# Antibody Fv substitutions against a tetracyclin repressor-like C-terminal domain-containing protein

Target, a tetracyclin repressor-like C-terminal domain-containing protein from the Telluria group (residues unprefixed): MNPDKLMIPLTQVLTRHREQILPMLGGKANGNARALLGNDAAMRTLATYSYALLPGLVRLTLKEPVFVDFVMTHRDQILERLLVQ

Starting Fv (heavy-chain residues prefixed H:, light-chain residues L:, each chain numbered sequentially): VH: DVQLQESGPSLVKPSQTLSLTCSVTGDSISDGYWSWIRKFPGNRLEYMGYVDYSGSTSYNPSLKSRISITRDTSKNQYYLDLNSVTTEDTATYYCANLFRLYWGQGTLVTVSA VL: DIVLTQSPATLSVTPGNSVSLSCRASQSVFGFLHWYQQKSHESPRLLIKAASILASGIPSRFSGSGSGTDFTLSINSVETEDFGMYFCQQLSDGILTFGGGTKLEIK

Predicted complex (target, then binder):
């Protein structure tokens, strides 16, 4: 599966769960999001936690390594979408 | 519903290997991170390590020389081996997935001569 | 190595009063902190996930706050069923650690 074709659908799913994801960033209004973006280990933890939020039908076809790599590759865009709302 | 069930001996002699099995139903261990945790008699919890979806492991550094976590995806089971145990390894052992927030019921293992 | 320090070690309270339990991390864990309750002979029960999200089925008298290094679990109007051990646990990258625990007991 081409990871770049997943950007819009996965971003929409992650945005749907932003109330569960944003607290892990330490809140929308502080600099924790920028510190998180610079920390590969913390971003992988966020990605792994977020994978567990995906619907079970999605997880049958989208394996965790592919999803985690997608989040790591597109971290700036994903976090920007989560923070704008 | 996802269930994790620990099994293995409740008594192990010092210097032997403690071996436990976690049987998982309702989710596949070919995906995710599958952990062992233990609780000592003083109620302290210790993260021991995990095996992940690729078979790669990560261990608590304090246990690194003695611990092995393995899996068998065909049985949907993963395992703990803790070598060279002492009475200080007496604890309740839990299997868990700490990202999906599943815990087993725990099994008490006593290390005694 | 991230160390979680919980205080106090033991907290005695009369039912009906409110309490706060502290968890301090040796370095930032962002919001990757969970709170568990554990009663004797039971598996840990998730109370609060991601510092502030109340877990399913947990009474609203429980709440969590904090980020980075300082986290608080609050219990408004403690009930007799709330006595037991409370642990914080961090999820920051490959280093999964638990705090030493706070024992909540009847005064």
């Amino acid at each position: 599966m081409n990871p770049d074709k997943l950007m819009i659908p996965l971003t929409q799913v992650l945005t749907r769960h932003r109330e569960q994801i944003l607290p892990m960033l330490g809140g929308k209004a502080n600099g924790n999001a920028r510190a998180l973006l610079g920390n590969d280990a913390a971003m992988r933890t966020l990605a792994t936690y977020s994978y567990a939020l995906l619907p079970g039908l999605v997880r049958l076809t989208l394996k965790e390594p592919v999803f985690v790599d997608f989040v790591m590759t597109h971290r700036d865009q994903i976090l920007e979408r989560l923070l704008v709302q | 519903d996802v269930q994790l069930q620990e099994s293995g001996p409740s008594l192990v002699k010092p210097s032997q290997t403690l071996s436990l099995t976690c049987s998982v139903t309702g989710d596949s261990i070919s995906d995710g991170y599958w952990s062992w945790i233990r609780k000592f008699p003083g109620n302290r919890l210790e993260y021991m390590g995990y095996v992940d979806y690729s078979g790669s492991t990560s261990y608590n550094p304090s246990l690194k020389s003695r611990i092995s976590i393995t899996r068998d995806t065909s049985k949907n089971q993963y395992y703990l081996d803790l070598n060279s145990v002492t009475t200080e390894d007496t604890a309740t052992y839990y299997c868990a997935n700490l990202f999906r927030l599943y815990w087993g019921q725990g099994t008490l293992v006593t290390v005694s001569a | 190595d991230i160390v979680l320090t919980q205080s106090p070690a033991t907290l005695s309270v009369t039912p009906g009063n409110s309490v706060s339990l502290s968890c301090r991390a040796s370095q930032s864990v962002f919001g990757f902190l969970h709170w568990y309750q554990q009663k004797s002979h039971e598996s840990p029960r998730l109370l609060i996930k991601a510092a502030s999200i109340l877990a399913s089925g947990i009474p609203s008298r429980f709440s969590g706050s904090g980020s980075g290094t300082d986290f608080t679990l609050s219990i408004n109007s403690v009930e007799t069923e709330d006595f037991g051990m409370y642990f914080c646990q961090q999820l920051s990258d490959g280093i999964l650690t638990f705090g030493g625990g706070t024992k909540l007991e009847i005064k």

Nothing here was assayed: all structures and effects on binding are model predictions.

1. The mutant combining L:F32D, L:K49H and L:S52L underperforms the starting design by a wide margin in silico. It cannot be placed reliably on the target. Originally, L:Phe32 in CDR-L1 lies against Met24, Leu36, Ala42, Thr45 and Leu46, framework residue L:Lys49 hydrogen-bonds to Gln20, and L:Ser52 grazes Pro23. A carboxylate in that largely nonpolar patch is a plausible cause, although the substitutions are not separated. The starting design remains the incumbent, the best so far.

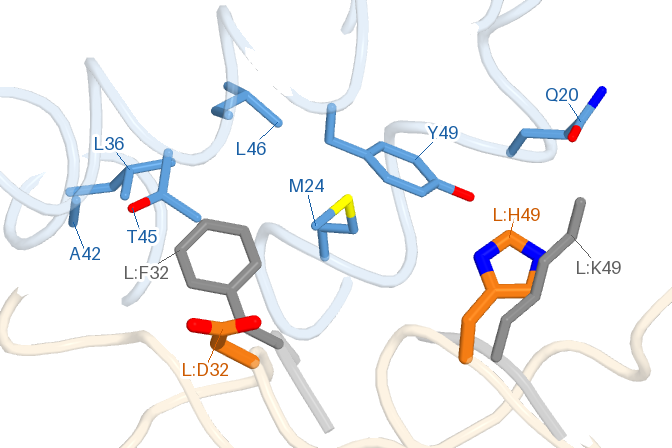
L:F32D and L:K49H overlaid on the earlier pose near Gln20, Met24, Leu36 and Leu46, with old side chains gray, new ones orange and target residues blue. In every panel, a dashed line is a polar contact in that particular model; only those that persist from model to model count as bonds in the text.

2. H:D31S with L:D93N is predicted to improve binding, and the mutant becomes the incumbent. In CDR-H1, H:Asp31 hydrogen-bonds to Tyr51 but sits close to the like-charged Glu64. H:Ser31 hydrogen-bonds to Glu64 instead, which may relieve repulsion. Position L:93 only brushes Ala41 and Thr45 in either form. Elsewhere, H:Phe99, L:Phe32 and L:His34 gain contact with Tyr49, while losses include the H:Arg100–Glu64 salt bridge. Neither substitution can be credited alone.

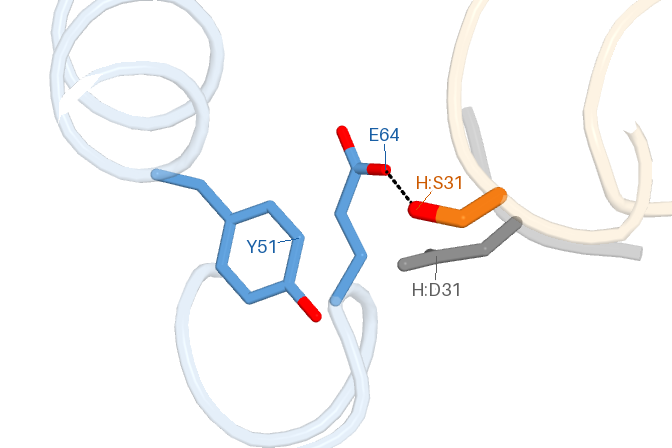
H:D31S with target residues Tyr51 and Glu64.

3. With H:F99M and L:F32L, predicted affinity falls sharply and the incumbent stands. No dependable pose emerges. In the incumbent, H:Phe99 of CDR-H3 rests on Thr48 and Tyr49, and L:Phe32 also reaches Tyr49 from its nonpolar patch. Both replacements are hydrophobic, so the result suggests that ring shape or size matters at one or both positions.

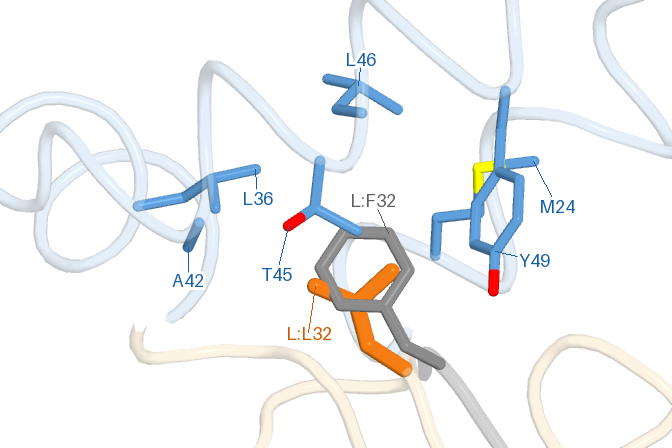
L:F32L with Met24, Leu36, Ala42, Thr45, Leu46 and Tyr49.

4. L:G31A alone yields a much poorer predicted binder and is dropped. The backbone of L:Gly31 hydrogen-bonds to the backbone of Met24, whereas alanine merely packs against that residue. Framework L:Ser67 also loses contact with Gly26, although L:Phe32 regains Ala42. Glycine probably permits a close approach or loop conformation that even a methyl group disturbs.

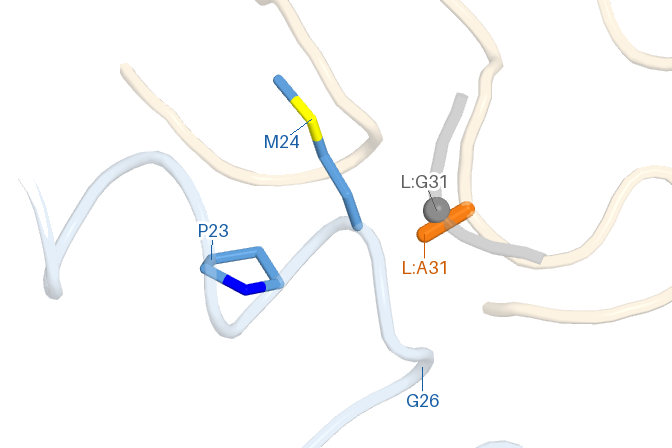
L:G31A with Pro23, Met24 and Gly26.

5. Predicted affinity rises with L:G94Y, which is carried forward. This CDR-L3 glycine makes only marginal contact with Thr45. Tyrosine packs against Arg44 and Thr48 and hydrogen-bonds to both Thr48 and the Arg44 backbone. The gain likely comes from covering unused helix surface with a ring whose hydroxyl can find polar partners.

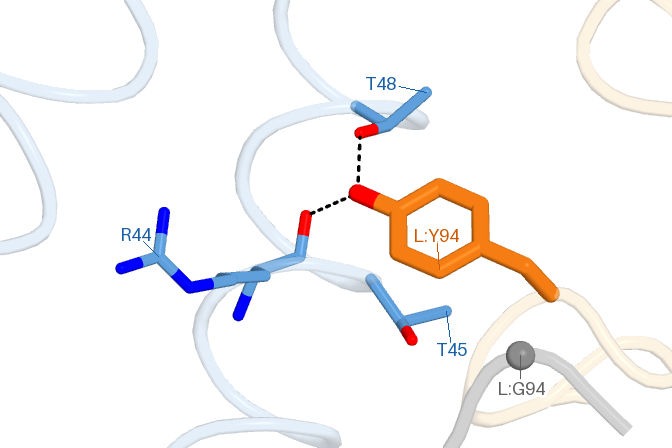
L:G94Y with Arg44, Thr45 and Thr48.

6. Together, H:D52N, H:L101F and L:S92V leave predicted affinity essentially unchanged, so the incumbent is retained. Position H:52 has no persistent target contact before or after. H:Phe101 just reaches Tyr49, which the leucine does not, and L:92 skims Thr45 as either serine or valine. All are peripheral in this pose, though opposing effects could be cancelling.

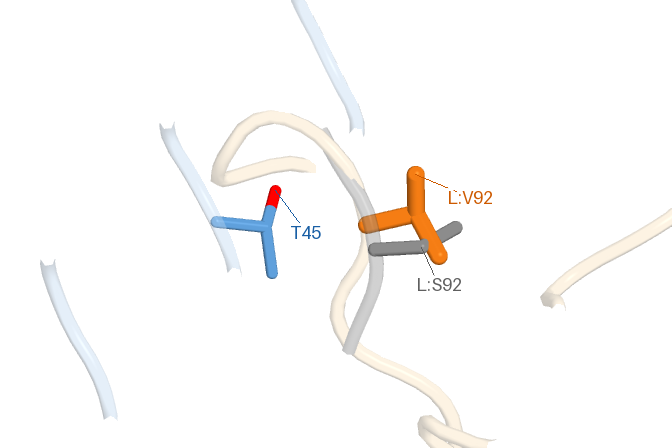
L:S92V with Thr45.

7. The pair H:S31P and L:G31P is predicted to impair binding severely and is not kept. H:Ser31, by now only loosely associated with Tyr51, Arg59 and Glu64, gives way to a proline that packs on Tyr51 and Arg59. L:Pro31 touches Met24 but loses the backbone hydrogen bond, and neighbouring L:Phe30 leaves Ala35, Leu36 and Ala42 for Gly26. Proline is rigid and lacks an amide hydrogen, so distortion of CDR-L1 is a reasonable explanation, although the heavy-chain substitution may contribute.

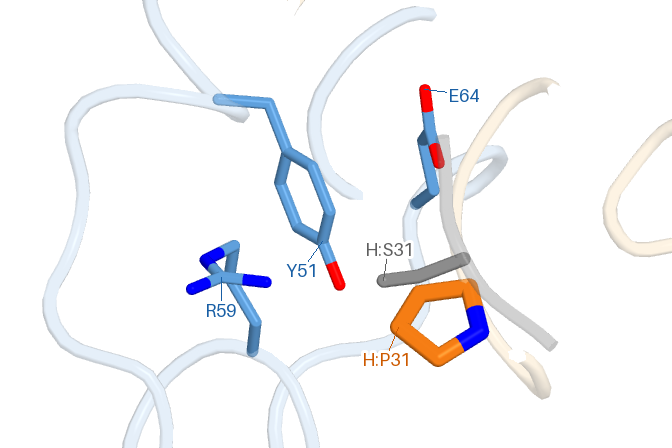
H:S31P with Tyr51, Arg59 and Glu64.

8. L:Y94M underperforms in silico, and tyrosine stays. Methionine packs against Arg44 and Thr45 but gives up the Thr48 contact and the hydrogen bonds of the tyrosine. The H:Asp27–Arg59 salt bridge and the backbone hydrogen bond from L:Asn93 to Thr45 also disappear. Flexible hydrophobic bulk appears to be an incomplete replacement for a ring with a polar tip.

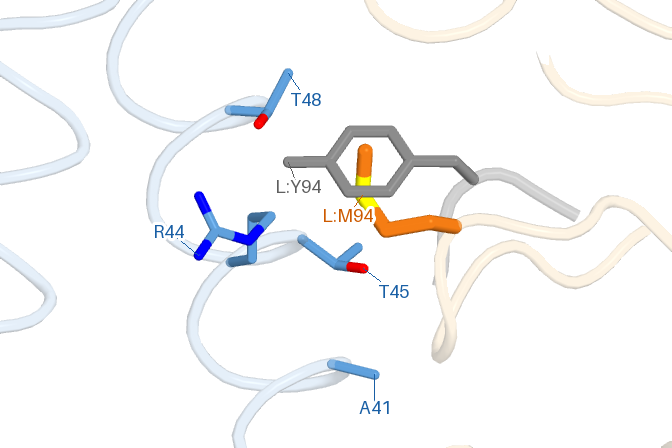
L:Y94M with Ala41, Arg44, Thr45 and Thr48.

9. For the mutant carrying L:G31Y, L:K49R and L:Y94F, predicted affinity is far lower, and the incumbent holds. L:Tyr31 contacts Leu25 and Gly26 and hydrogen-bonds to Asn32, but the backbone link to Met24 is gone. L:Arg49 loses the hydrogen bond to Gln20 and barely reaches Leu53. L:Phe94 keeps the packing on Arg44 and Thr48 without the hydrogen bonds. L:Ile53 and L:Ser67 lose contacts as well. Each substitution removes a polar interaction, so the loss cannot be assigned to one.

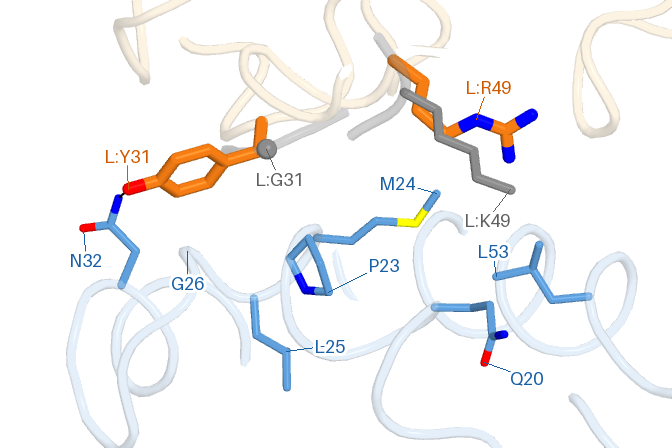
L:G31Y and L:K49R with Gln20, Met24, Leu25, Gly26, Asn32 and Leu53.

10. Combining H:G32I, H:L98Q and L:F30H gives a far poorer predicted binder, which is discarded. Its position on the target is uncertain. In the incumbent, the H:Gly32 backbone hydrogen-bonds to Glu64, H:Leu98 lightly touches Tyr49, and L:Phe30 covers Ala35, Leu36 and Ala42. A branched side chain could crowd the Glu64 contact, and histidine is more polar than that hydrophobic surface would favor, but neither explanation is tested separately.

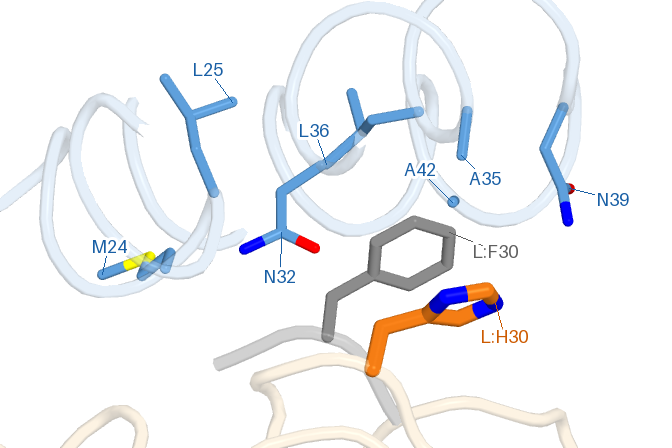
L:F30H overlaid on the earlier pose near Ala35, Leu36, Asn39 and Ala42.

11. H:Y53F performs on a par with the incumbent in silico and is not adopted. Tyrosine and phenylalanine at this CDR-H2 position both lie against Glu64 and Pro65. The ring evidently supplies the contact, and the hydroxyl, which has no hydrogen bond to the target, appears dispensable.

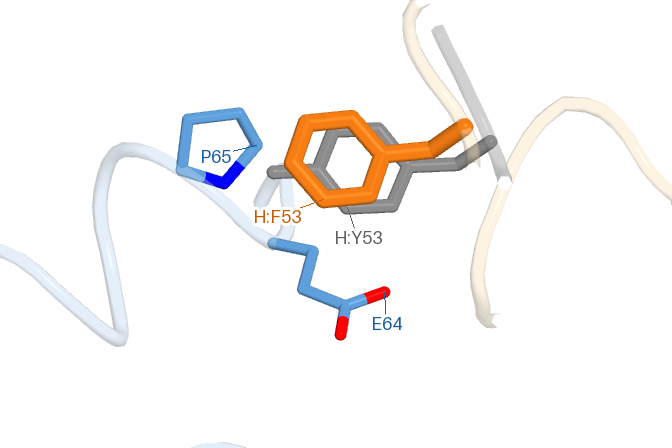
H:Y53F with Glu64 and Pro65.

12. Predicted affinity falls steeply when H:R100F, L:H34E and L:L91Q are introduced, leaving the incumbent in place. The mutant has no reliable bound pose. Beforehand, L:His34 packs against Tyr49 and hydrogen-bonds to it, as does the L:Leu91 backbone through a hydrogen bond of its own. H:Arg100 touches Ala52 and lies near the like-charged Arg59. Any benefit from removing that repulsion seems outweighed, perhaps by placing a charge and an amide beside the Tyr49 ring.

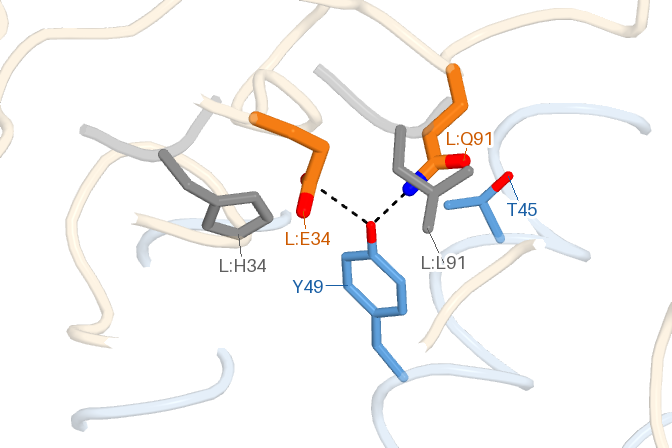
L:L91Q and L:H34E with Thr45 and Tyr49.

13. The single substitution L:F32W is predicted to impair binding greatly, so phenylalanine is retained. Tryptophan keeps the contacts with Met24, Thr45, Leu46 and Tyr49, adds Leu36 and Ala42, and hydrogen-bonds to the Met24 backbone. Nearby, L:Ala50 and L:Tyr94 gain packing, L:Asn93 loses Ala41, and the backbone hydrogen bond to Thr45 passes from L:Asn93 to L:Ser92. These contacts do not explain the result. The larger ring may strain a site that fits phenylalanine closely.

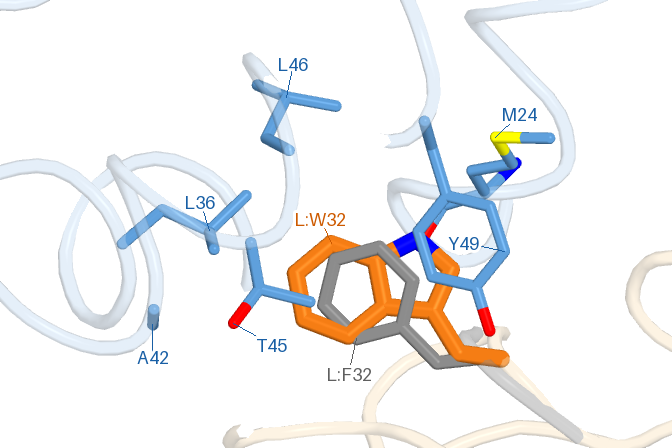
L:F32W with Met24, Leu36, Ala42, Thr45, Leu46 and Tyr49.

14. The mutant with H:D52N, H:L101F and L:L96A outperforms the incumbent in silico and replaces it. Neither H:52 nor L:96 makes lasting target contact before or after, and H:Phe101 only grazes Tyr49. L:Tyr94 gains packing on Thr45, and L:Ser92 takes over the backbone hydrogen bond to Thr45 from L:Asn93. The same shift occurs in mutant 13, so it cannot by itself explain the gain. Mutant 6 shares the heavy-chain substitutions without benefit, suggesting that L:Ala96 helps indirectly or that L:Val92 masked an advantage there.

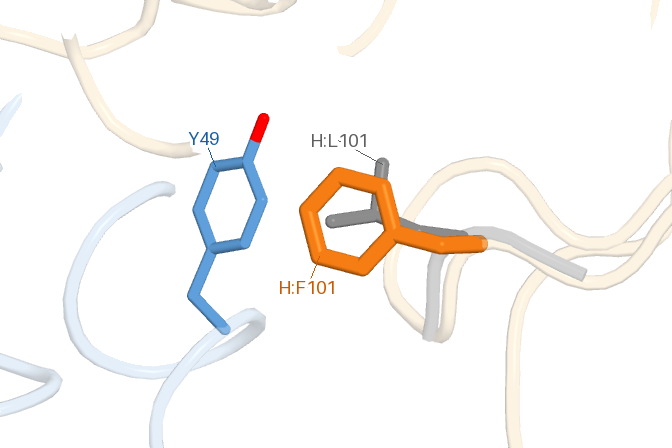
H:L101F with Tyr49.

15. Predicted affinity is lower with L:I53V, L:S92V and L:Y94A, and none is kept. In CDR-L2, valine preserves the packing of L:Ile53 on Gln20 and Pro23. L:Val92 loses the backbone hydrogen bond to Thr45, while L:Ala94 gives up the packing and hydrogen bonds of tyrosine and only brushes Thr45. H:Phe101 settles onto Tyr49, but the L:Leu91 hydrogen bond to it is lost. Mutants 5 and 8 make removal of the tyrosine the likeliest cause.

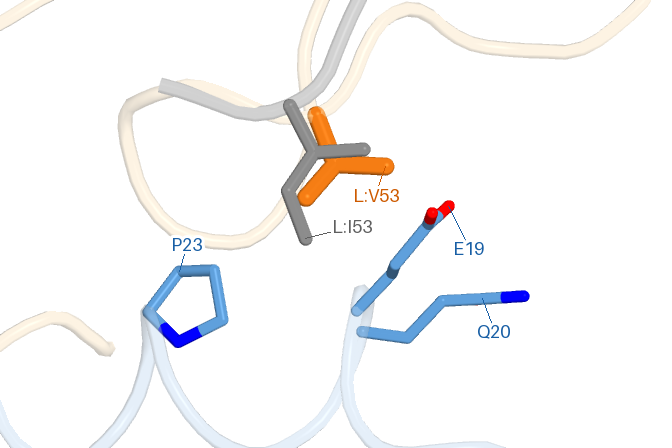
L:I53V with Glu19, Gln20 and Pro23.

16. H:G32S, H:Y53R and H:F99I jointly underperform by a large margin in silico, and the incumbent stands. H:Ser32 loses the backbone hydrogen bond to Glu64. H:Arg53 keeps contact with Glu64 and Pro65 and adds a salt bridge to Glu64, while H:Ile99 still rests on Thr48 and Tyr49. H:Phe101 gains packing on Tyr49, but the H:Asp27–Arg59, H:Arg100–Ala52 and L:Leu91–Tyr49 interactions vanish. The new salt bridge does not compensate for what may be a wider shift caused by replacing the glycine or either ring.

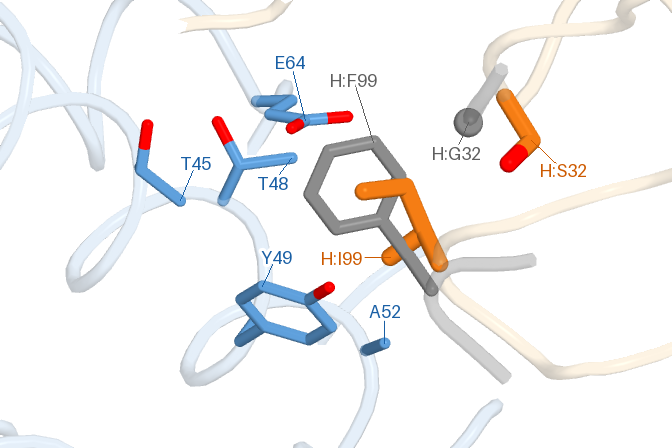
H:F99I and H:G32S with Thr48, Tyr49, Ala52 and Glu64.

17. H:Y53F with L:I53V leaves predicted affinity about level, and the incumbent is unchanged. H:Phe53 again lies against Glu64 and Pro65. The shorter L:Val53 keeps Pro23 but loses Gln20, suggesting that this part of the isoleucine's packing contributes little.

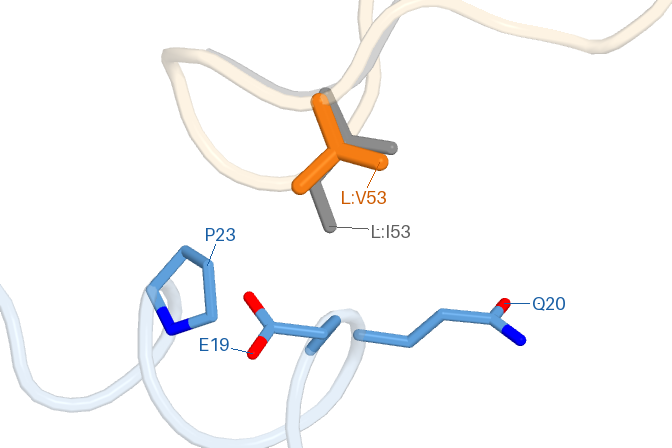
L:I53V alongside Glu19, Gln20 and Pro23.

The best design overall is mutant 14, which carries H:D31S, H:D52N, H:L101F, L:D93N, L:G94Y and L:L96A. Its predicted affinity is far higher than that of the starting design, and its interface is modelled with confidence.

Final Fv: VH: DVQLQESGPSLVKPSQTLSLTCSVTGDSISSGYWSWIRKFPGNRLEYMGYVNYSGSTSYNPSLKSRISITRDTSKNQYYLDLNSVTTEDTATYYCANLFRFYWGQGTLVTVSA VL: DIVLTQSPATLSVTPGNSVSLSCRASQSVFGFLHWYQQKSHESPRLLIKAASILASGIPSRFSGSGSGTDFTLSINSVETEDFGMYFCQQLSNYIATFGGGTKLEIK

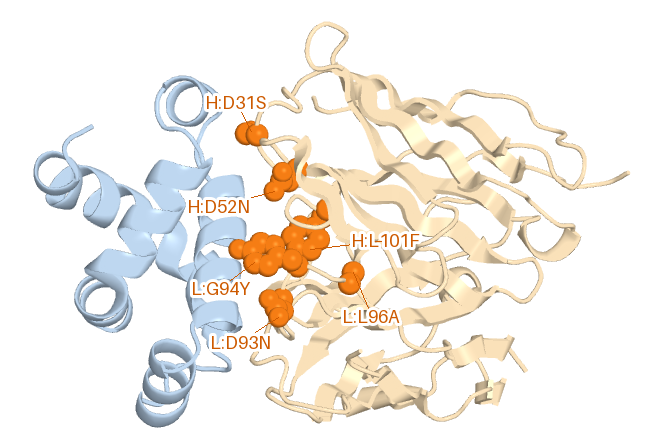
The final complex, with the target pale blue, the binder pale orange and side chains that differ from the start as orange spheres.

The predictions favor a binder that covers the target's largely nonpolar helical surface with well-fitted aromatic rings. L:Phe32 occupies the patch formed by Met24, Leu36, Ala42, Thr45, Leu46 and Tyr49, with L:Phe30 beside it on Ala35 and Leu36. H:Phe99, L:His34 and L:Leu91 surround Tyr49. At L:94, tyrosine is preferred to glycine or methionine, apparently because it both packs and hydrogen-bonds at Arg44 and Thr48.

Glycine is favored at L:31, where the backbone meets Met24, and less certainly at H:32, where it meets Glu64. The best design also has a neutral residue at H:31 near Glu64, pairs H:Asp27 with Arg59, and keeps L:Lys49 on Gln20, although none of these is tested alone. H:53 accepts either tyrosine or phenylalanine, and L:53 tolerates isoleucine or valine.

The clearest changes to avoid are adding a side chain at L:31, enlarging L:32 to tryptophan and giving up L:Tyr94. Combined substitutions also argue against charged or more polar groups on the hydrophobic patch or beside Tyr49, and against nonaromatic replacements for L:Phe32 and H:Phe99. Additional contacts alone do not ensure higher predicted affinity.